# A nanobody against an MmcQ/YjbR family protein

Our target is an MmcQ/YjbR family DNA-binding protein from Bacteroidota.

Target sequence: MWKKPPFGPDTLVFKIGGKIFLLVGLDQIDELRFNVKCNPERAIELREKYEHTVLPGYHMNKKHWNTIIANRELDDKKLEELILHSYSLIMESLPTKIKQEIKGGS

Starting nanobody, numbered sequentially along the chain: QVQLVESGGGLVQPGGSLRLSCAASGFTLLILAMYWVRQAPGKGPEWLSHMNIIGSNAKYTDSVKGRFTISRDNAKNTLYLQMNSLKPDDTAVYYCVALALGGGIYWYWGQGTQVTVSS

Here is the predicted structure of the unmutated complex.
Amino acid sequence: MWKKPPFGPDTLVFKIGGKIFLLVGLDQIDELRFNVKCNPERAIELREKYEHTVLPGYHMNKKHWNTIIANRELDDKKLEELILHSYSLIMESLPTKIKQEIKGGS
Amino acid sequence: QVQLVESGGGLVQPGGSLRLSCAASGFTLLILAMYWVRQAPGKGPEWLSHMNIIGSNAKYTDSVKGRFTISRDNAKNTLYLQMNSLKPDDTAVYYCVALALGGGIYWYWGQGTQVTVSS
Repeated sequence: MWKKPPFGPDTLVFKIGGKIFLLVGLDQIDELRFNVKCNPERAIELREKYEHTVLPGYHMNKKHWNTIIANRELDDKKLEELILHSYSLIMESLPTKIKQEIKGGS
Repeated sequence: QVQLVESGGGLVQPGGSLRLSCAASGFTLLILAMYWVRQAPGKGPEWLSHMNIIGSNAKYTDSVKGRFTISRDNAKNTLYLQMNSLKPDDTAVYYCVALALGGGIYWYWGQGTQVTVSS
């Protein structure tokens, strides 16, 4: 409907337990990008395999974060997998009490 | 066939309450966030609230904080907006909006439900 949604910030920030697991850039309506945490060895493998689609994390720690360009060769199932991988890594990194509160409260 | 269907609108007196529902269907892919947006007569769209479907983060615009509560039922893929202490200024068409995967990341809009707050 609109060129750019008139609603909210230009970047959506997704957190679990106070930590970021996903950033979605909304400022480039033609080429949406998102930042996800990734296992460092896998991050390198993905950048090598998809060198024009999986990039070192923009404004994030480049060892642990990738920037994904959503409209290229990665299919939707793979995009979902990368997002959920990031969620899992952040969830595993949380203090045990916080993890229990999230799992128990849901 | 992606579809968002709002319901629960209607006529209510000032100070009253309504609960809006938004049923999401046809999404075979991850929904990232769901939103409530309203449009009053003669005005542009107003962002009210959103909830990240993954995680526990909900946000509200200042004019509805403390009066409106966004919630969801992931098992039913349904978003809710509990609206309390309604004012005539809340009269609008209320839209459910989803940000979801689908060959990229896209916005999906519902058809809207009318809320009228009047004596």

Every structure and binding effect we discuss is predicted by computation, not measured.

## The target's loops and strands

We begin in the binder's CDR3 with Trp107Leu. The tryptophan rests against the target's Pro5 and Leu26. This variant comes out far behind in the prediction. It has no reliable pose, so we can only suspect that leucine lacks the broad aromatic face this patch suits.

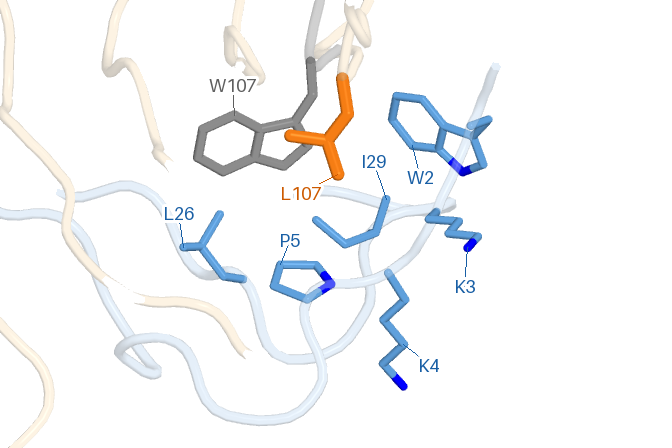
Trp107Leu near the target's Trp2, Pro5 and Leu26, with the old side chain gray, the new one orange and target residues blue. Only one of the repeated predictions is pictured each time, with dashes for its possible hydrogen bonds; the text follows the consensus of the predictions, so the two can differ.

Asn52Gly removes a CDR2 side chain that hydrogen-bonds to the backbone of the target's Val13 and touches its Phe14. The modelled interaction gets weaker. Again the pose is uncertain, but glycine has no side chain to offer that strand, which may explain the loss.

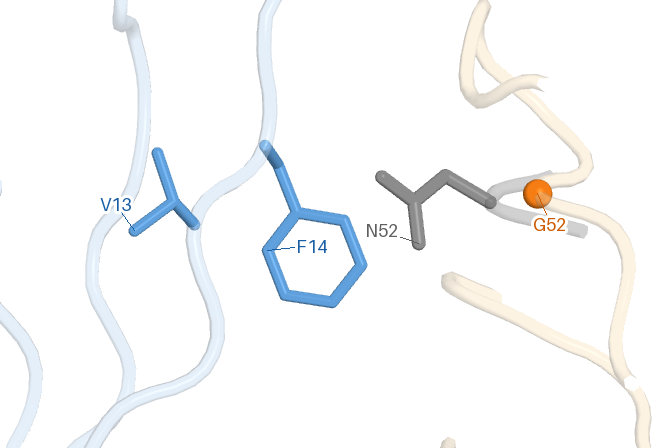
Asn52Gly beside the target's Val13 and Phe14.

In CDR1, Tyr35Ile replaces a ring that only grazes the target's Leu12. We get a predicted gain, and this becomes the baseline, the design we build on. Ile35 meets the target's Phe7, as does binder His50, while binder Val37 and Pro45 reach the target's Pro6. The benefit may come from this local resettling more than from isoleucine itself.

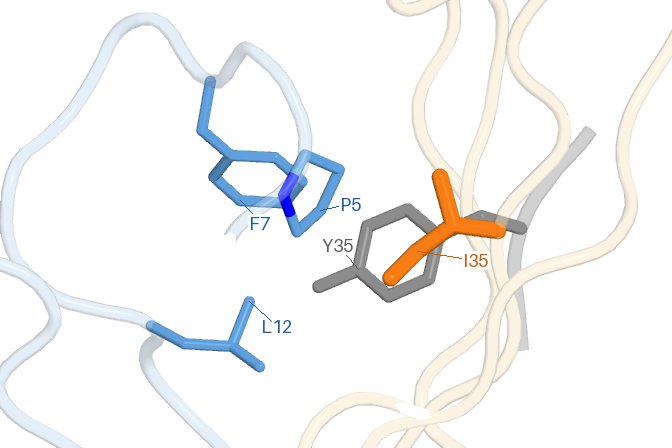
Tyr35Ile with the target's Pro5, Phe7 and Leu12.

## The helix and the neighbouring strands

Now take Leu29Tyr, also in CDR1, where leucine touches Asp76 on the target's helix. The variant comes out ahead in the prediction, and we keep it. Tyrosine spans the target's Asp76, Lys77 and Glu80, and binder Leu30 gains a backbone hydrogen bond to Glu80 and contact with Leu84. A long ring with a polar tip plausibly suits this charged surface.

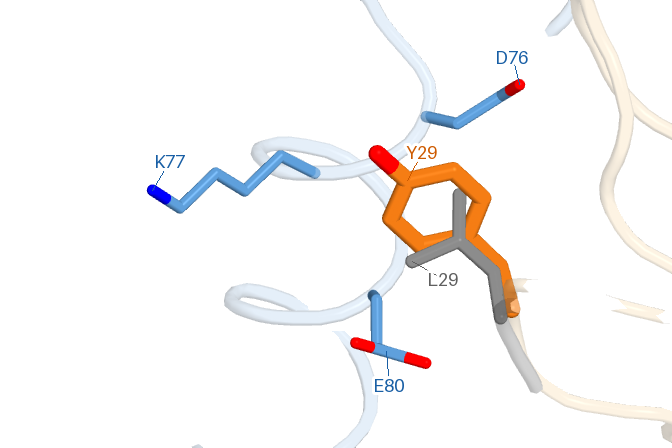
Leu29Tyr along the target's Asp76, Lys77 and Glu80.

Ala33Met lengthens a CDR1 residue that just brushes the target's Leu12. The result is a large predicted loss. Methionine reaches the target's Leu12 and Phe14, but binder Asn52 loses its bond to Val13, and binder His50 and Leu30 lose contacts too. The extra bulk probably pushes its neighbours off the target.

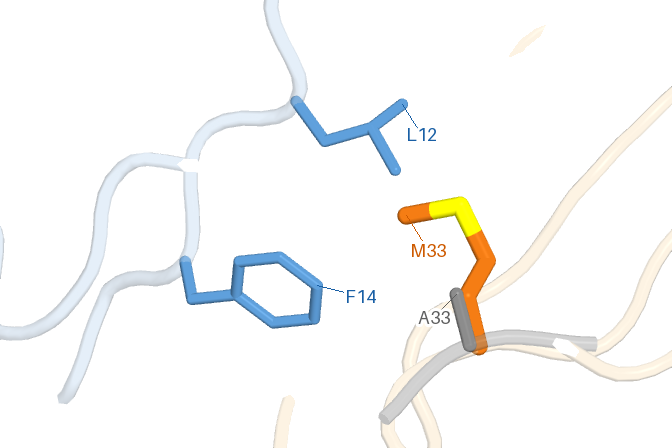
Ala33Met facing the target's Leu12 and Phe14.

## The rim and centre of the interface

Our next variant combines Ile54Gly, Tyr106Ser and Trp107Phe. In CDR2, Ile54 lies on the target's Phe14 and Phe21; in CDR3, Tyr106 skims its Asn71, and Trp107 covers its Trp2 through Pro5 and Leu26. The prediction is essentially unchanged, so the baseline stands. Gly54 and Ser106 make little contact, while Phe107 keeps most of tryptophan's partners. New framework contacts with the target's Phe7 may offset the losses, but we cannot separate the effects.

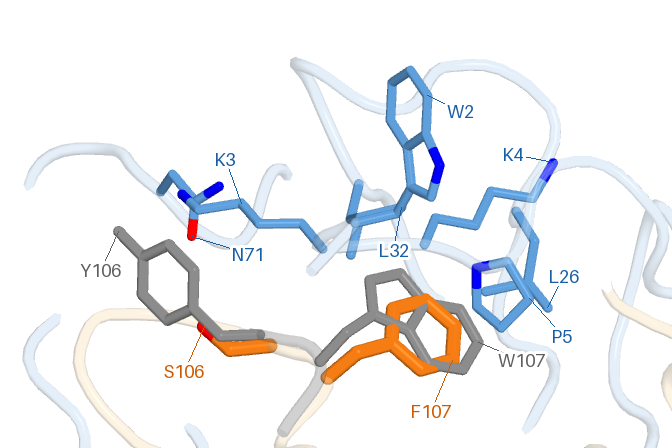
Trp107Phe and Tyr106Ser with the target's Trp2 through Pro5, Leu26 and Asn71.

Leu99Met alters a CDR3 residue lying loosely by the target's Leu12, Val24, Leu26 and Leu32. It comes out level in the prediction and is not kept. Methionine sits more firmly on the target's Leu12 and Val24, but binder Leu30 and Ile105 each give up some packing, perhaps cancelling the benefit.

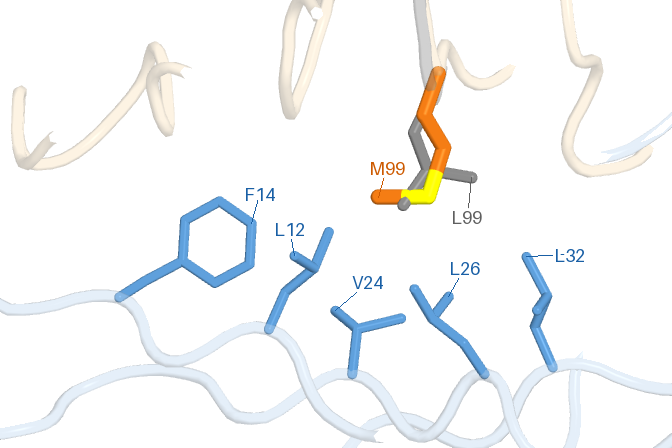
Leu99Met among the target's Leu12, Phe14, Val24, Leu26 and Leu32.

Consider Leu30Val, Gly104Ser and Trp107Phe together. Binder Leu30 lies along the target's Glu80, Ile83 and Leu84, the backbone of Gly104 bonds to its Asp76, and Trp107 covers its N-terminal stretch and Leu26. The modelled interaction weakens. Valine retains only Glu80, serine's backbone bonds to Asn71 instead, and phenylalanine moves to the target's Phe7, Ile29 and Leu32. A looser hold on the helix is a plausible cause, though no substitution is isolated.

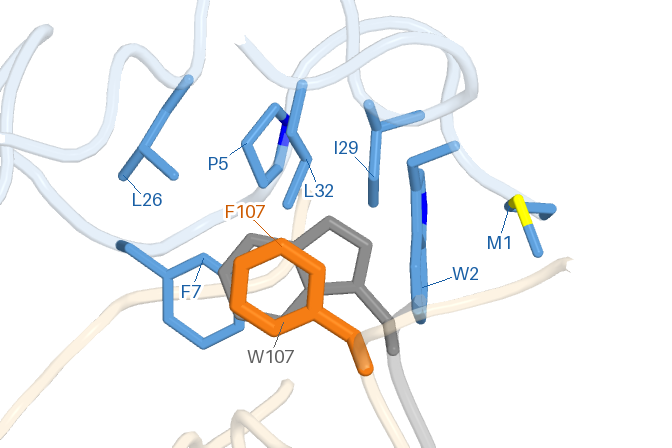
Trp107Phe with the target's Trp2, Pro5, Phe7, Leu26, Ile29 and Leu32.

## Along CDR3 and back to the helix

Ile105Leu moves a branch point in a side chain that contacts the target's Leu32, Phe34 and Ala70. This is a predicted gain and gives us a new baseline. Leucine stays against the target's Leu32 and Ala70, its backbone now bonds to Asn71, and binder Leu101 reaches Asp76. Branching farther from the backbone may let the loop settle more closely.

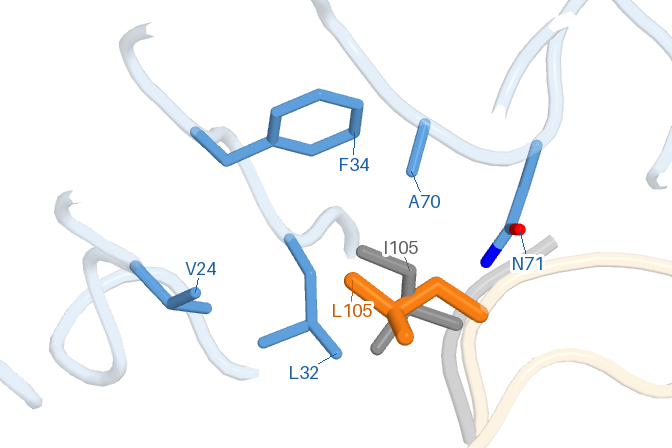
Ile105Leu near the target's Leu32, Phe34, Ala70 and Asn71.

At the base of CDR3, Val97Ile enlarges a residue touching the target's Pro5. The modelled interaction holds steady, and we retain valine. Isoleucine only grazes that proline, so the added carbon seems to find nothing useful.

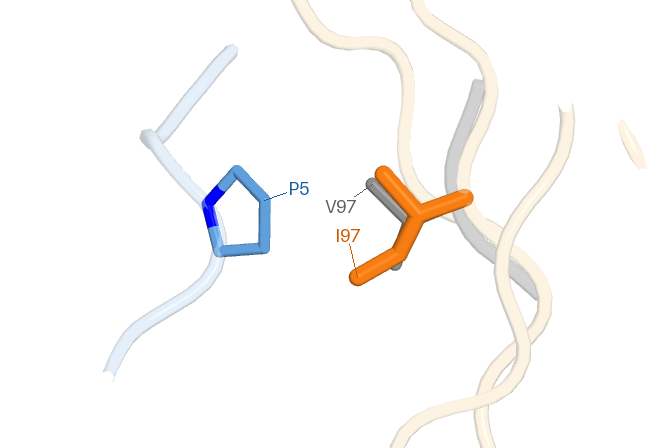
Val97Ile next to the target's Pro5.

Leu105Tyr puts a ring where leucine meets the target's Leu32 and Ala70 and bonds through its backbone to Asn71. The variant falls behind in the prediction. Tyrosine ends up at the target's Trp2, binder Tyr106 takes over the vacated site, and binder Gly102 replaces Gly104 in bonding to Asp76. The ring apparently fits poorly enough to rearrange the loop.

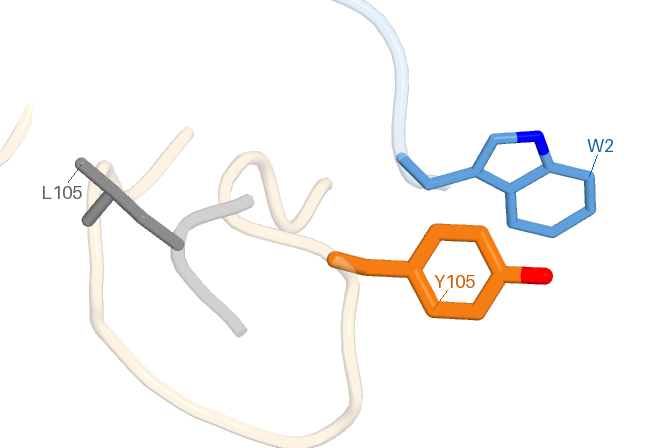
Leu105Tyr by the target's Trp2, with the old binder superimposed on the new pose.

Tyr29Leu restores the original CDR1 residue where tyrosine spans the target's Asp76, Lys77 and Glu80. We see a predicted loss. Leucine reaches only Asp76, and binder Leu30 lets go of the target's Leu84. This supports the idea that tyrosine's reach along the helix matters.

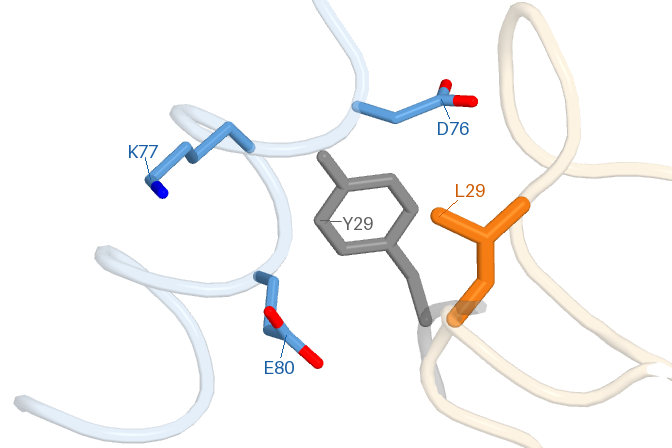
Tyr29Leu beside the target's Asp76, Lys77 and Glu80.

## Around the target's Phe7 and Asn71

Now we combine Ile35Tyr, Asn52Gln and Trp107Phe. In this baseline, Ile35 has no stable contact, Asn52 engages the target's Val13 and Phe14, and Trp107 covers its Trp2 through Pro5 and Leu26. The modelled interaction gets stronger, and all three carry forward. Gln52 preserves asparagine's contacts, while Tyr35 and Phe107 both meet the target's Phe7, with Phe107 also touching its Leu26 and Ile29. An aromatic cluster could explain why tyrosine now works at position 35, but the credit belongs to the combination.

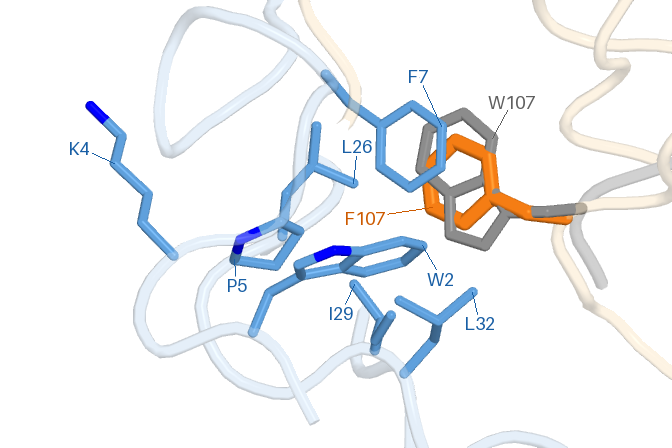
Trp107Phe with the target's Trp2, Pro5, Phe7, Leu26 and Ile29.

Gly104Asp adds a charge to CDR3 where the backbone bonds to the target's Asp76. The predicted loss is large. That bond disappears, and aspartate rests on the target's Asn71, which binder Tyr106 leaves. Charge repulsion may contribute, but serine also lost this bond, suggesting that the turn needs glycine's flexibility.

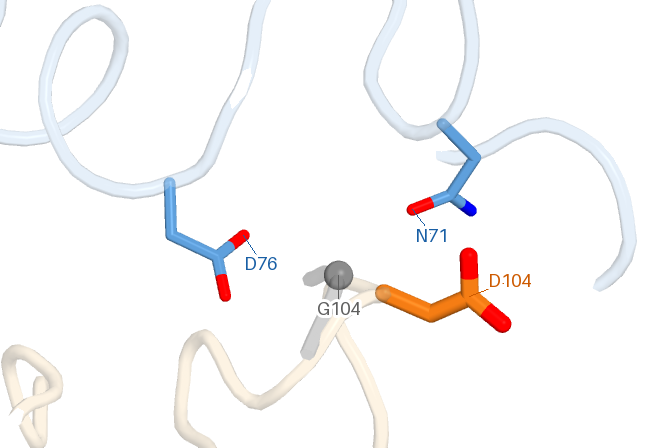
Gly104Asp near the target's Asn71 and Asp76.

## The hydrophobic middle

Leu105Ile reverts a residue that now contacts the target's Leu32, Phe34 and Ala70 and bonds to its Asn71. It comes out far behind in the prediction. Isoleucine keeps the hydrophobic partners, but the backbone bond goes, as does binder Leu101's contact with Asp76. Once more, branch position seems to govern how the loop sits.

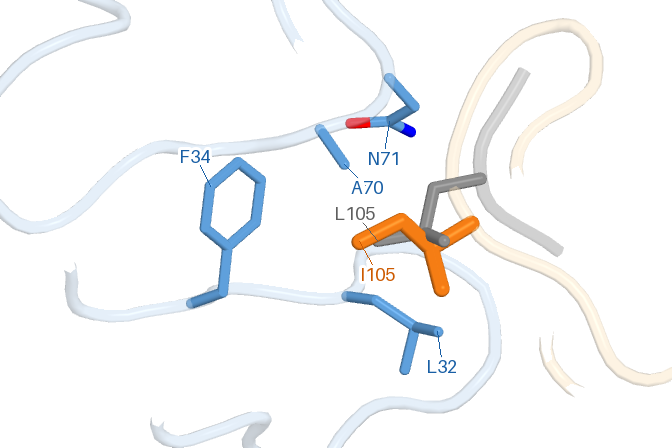
Leu105Ile with the target's Leu32, Phe34, Ala70 and Asn71.

Next come Leu32Phe, Leu99Tyr and Leu101Val. The binder's Leu32, in CDR1, touches the target's Phe14, Leu22 and Ile83; Leu99 sits loosely near its Leu12 and Val24; and Leu101 lies against its Asp76, Leu79 and Glu80. The modelled interaction gets much weaker. No dependable pose emerges, so crowding by the rings and lost reach from valine remain guesses.

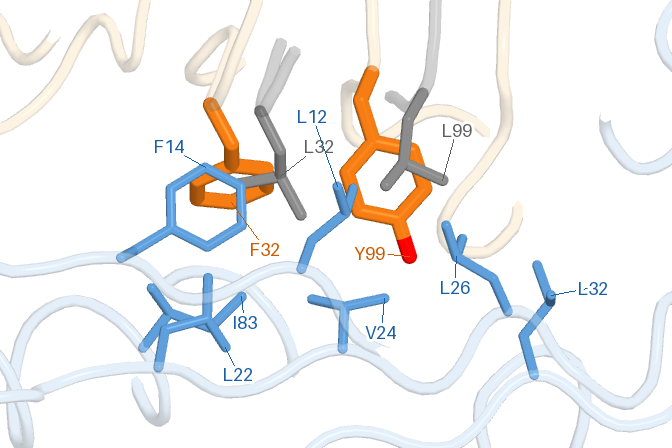
Leu32Phe and Leu99Tyr among the target's Leu12, Phe14, Leu22, Val24 and Ile83.

We try Leu99Met on the current baseline, where leucine still lightly touches the target's Leu12, Val24, Leu26 and Leu32. This time there is a predicted loss. Methionine contacts the target's Phe14 and Val24, while binder Phe107 loses Phe7. It may disturb the aromatic cluster, which was absent when this substitution was neutral.

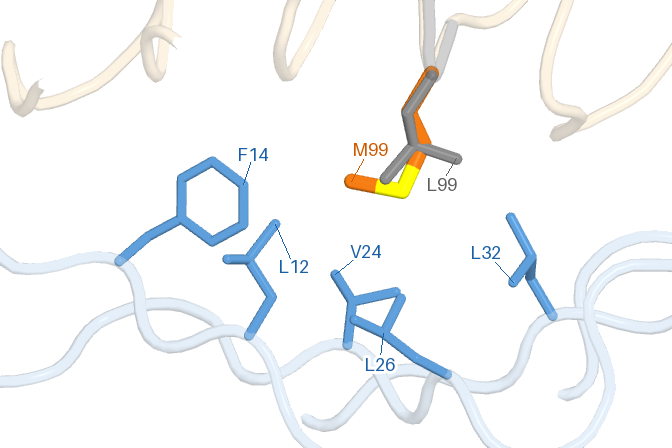
Leu99Met with the target's Leu12, Phe14, Val24, Leu26 and Leu32.

Leu105Phe places a ring in the site formed by the target's Leu32, Phe34 and Ala70, where leucine's backbone bonds to Asn71. The variant lands far behind in the prediction. Phenylalanine keeps all those contacts and adds the target's Ile83, although binder Leu30 loses Leu84. The contacts do not readily explain so large a drop; strain from the bulkier ring is one possibility.

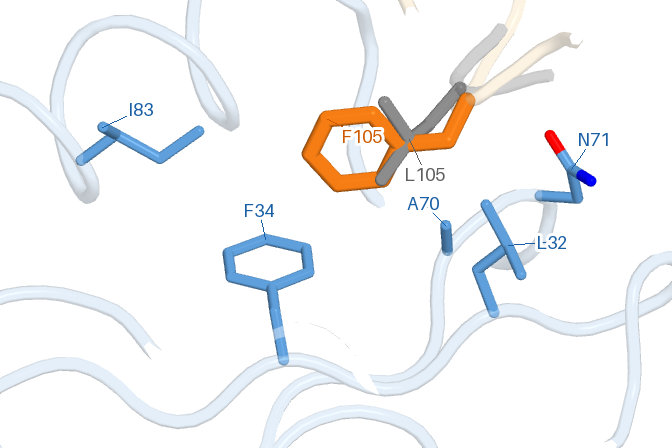
Leu105Phe with the target's Leu32, Phe34, Ala70, Asn71 and Ile83.

## The whole interface

The best design is the baseline formed by Ile35Tyr, Asn52Gln and Trp107Phe. It comes out far ahead of the start in the prediction, with a confidently modelled interface. Its net substitutions are Leu29Tyr, Asn52Gln, Ile105Leu and Trp107Phe.

Final sequence: QVQLVESGGGLVQPGGSLRLSCAASGFTYLILAMYWVRQAPGKGPEWLSHMQIIGSNAKYTDSVKGRFTISRDNAKNTLYLQMNSLKPDDTAVYYCVALALGGGLYFYWGQGTQVTVSS

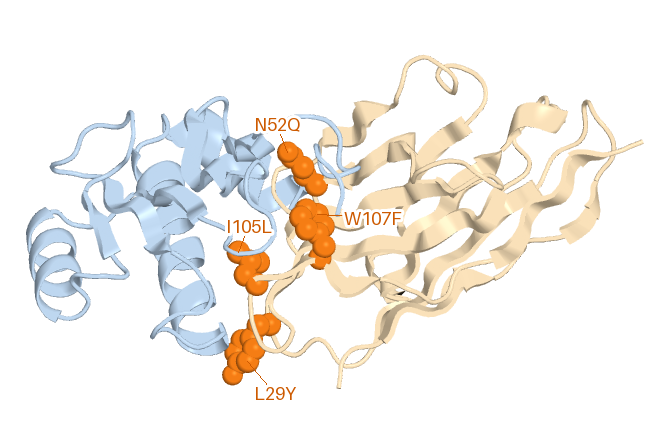
The final complex, with the target pale blue, the binder pale orange and side chains that differ from the start as orange spheres.

So what does this target want? Along its helix, the predictions favor tyrosine at binder position 29, supported by leucines at 30, 32 and 101. Glycines at 103 and 104 present their backbones to the target's Asp76. At binder position 105 they clearly favor leucine, which combines a hydrophobic fit with a backbone bond to the target's Asn71.

At the target's strands, they favor an amide at binder position 52 to bond with Val13, and a small residue at 33. Around the target's Phe7, they favor an aromatic at binder position 107, in the best design phenylalanine alongside Tyr35 and the framework's Val37, Trp47 and Trp109.

The predictions argue against glycine at binder position 52, methionine at 33, aspartate at 104, isoleucine or a ring at 105, and leucine at 107, and they show no benefit from methionine at 99. They favor side chains that fit while leaving their neighbours' packing and backbone hydrogen bonds intact.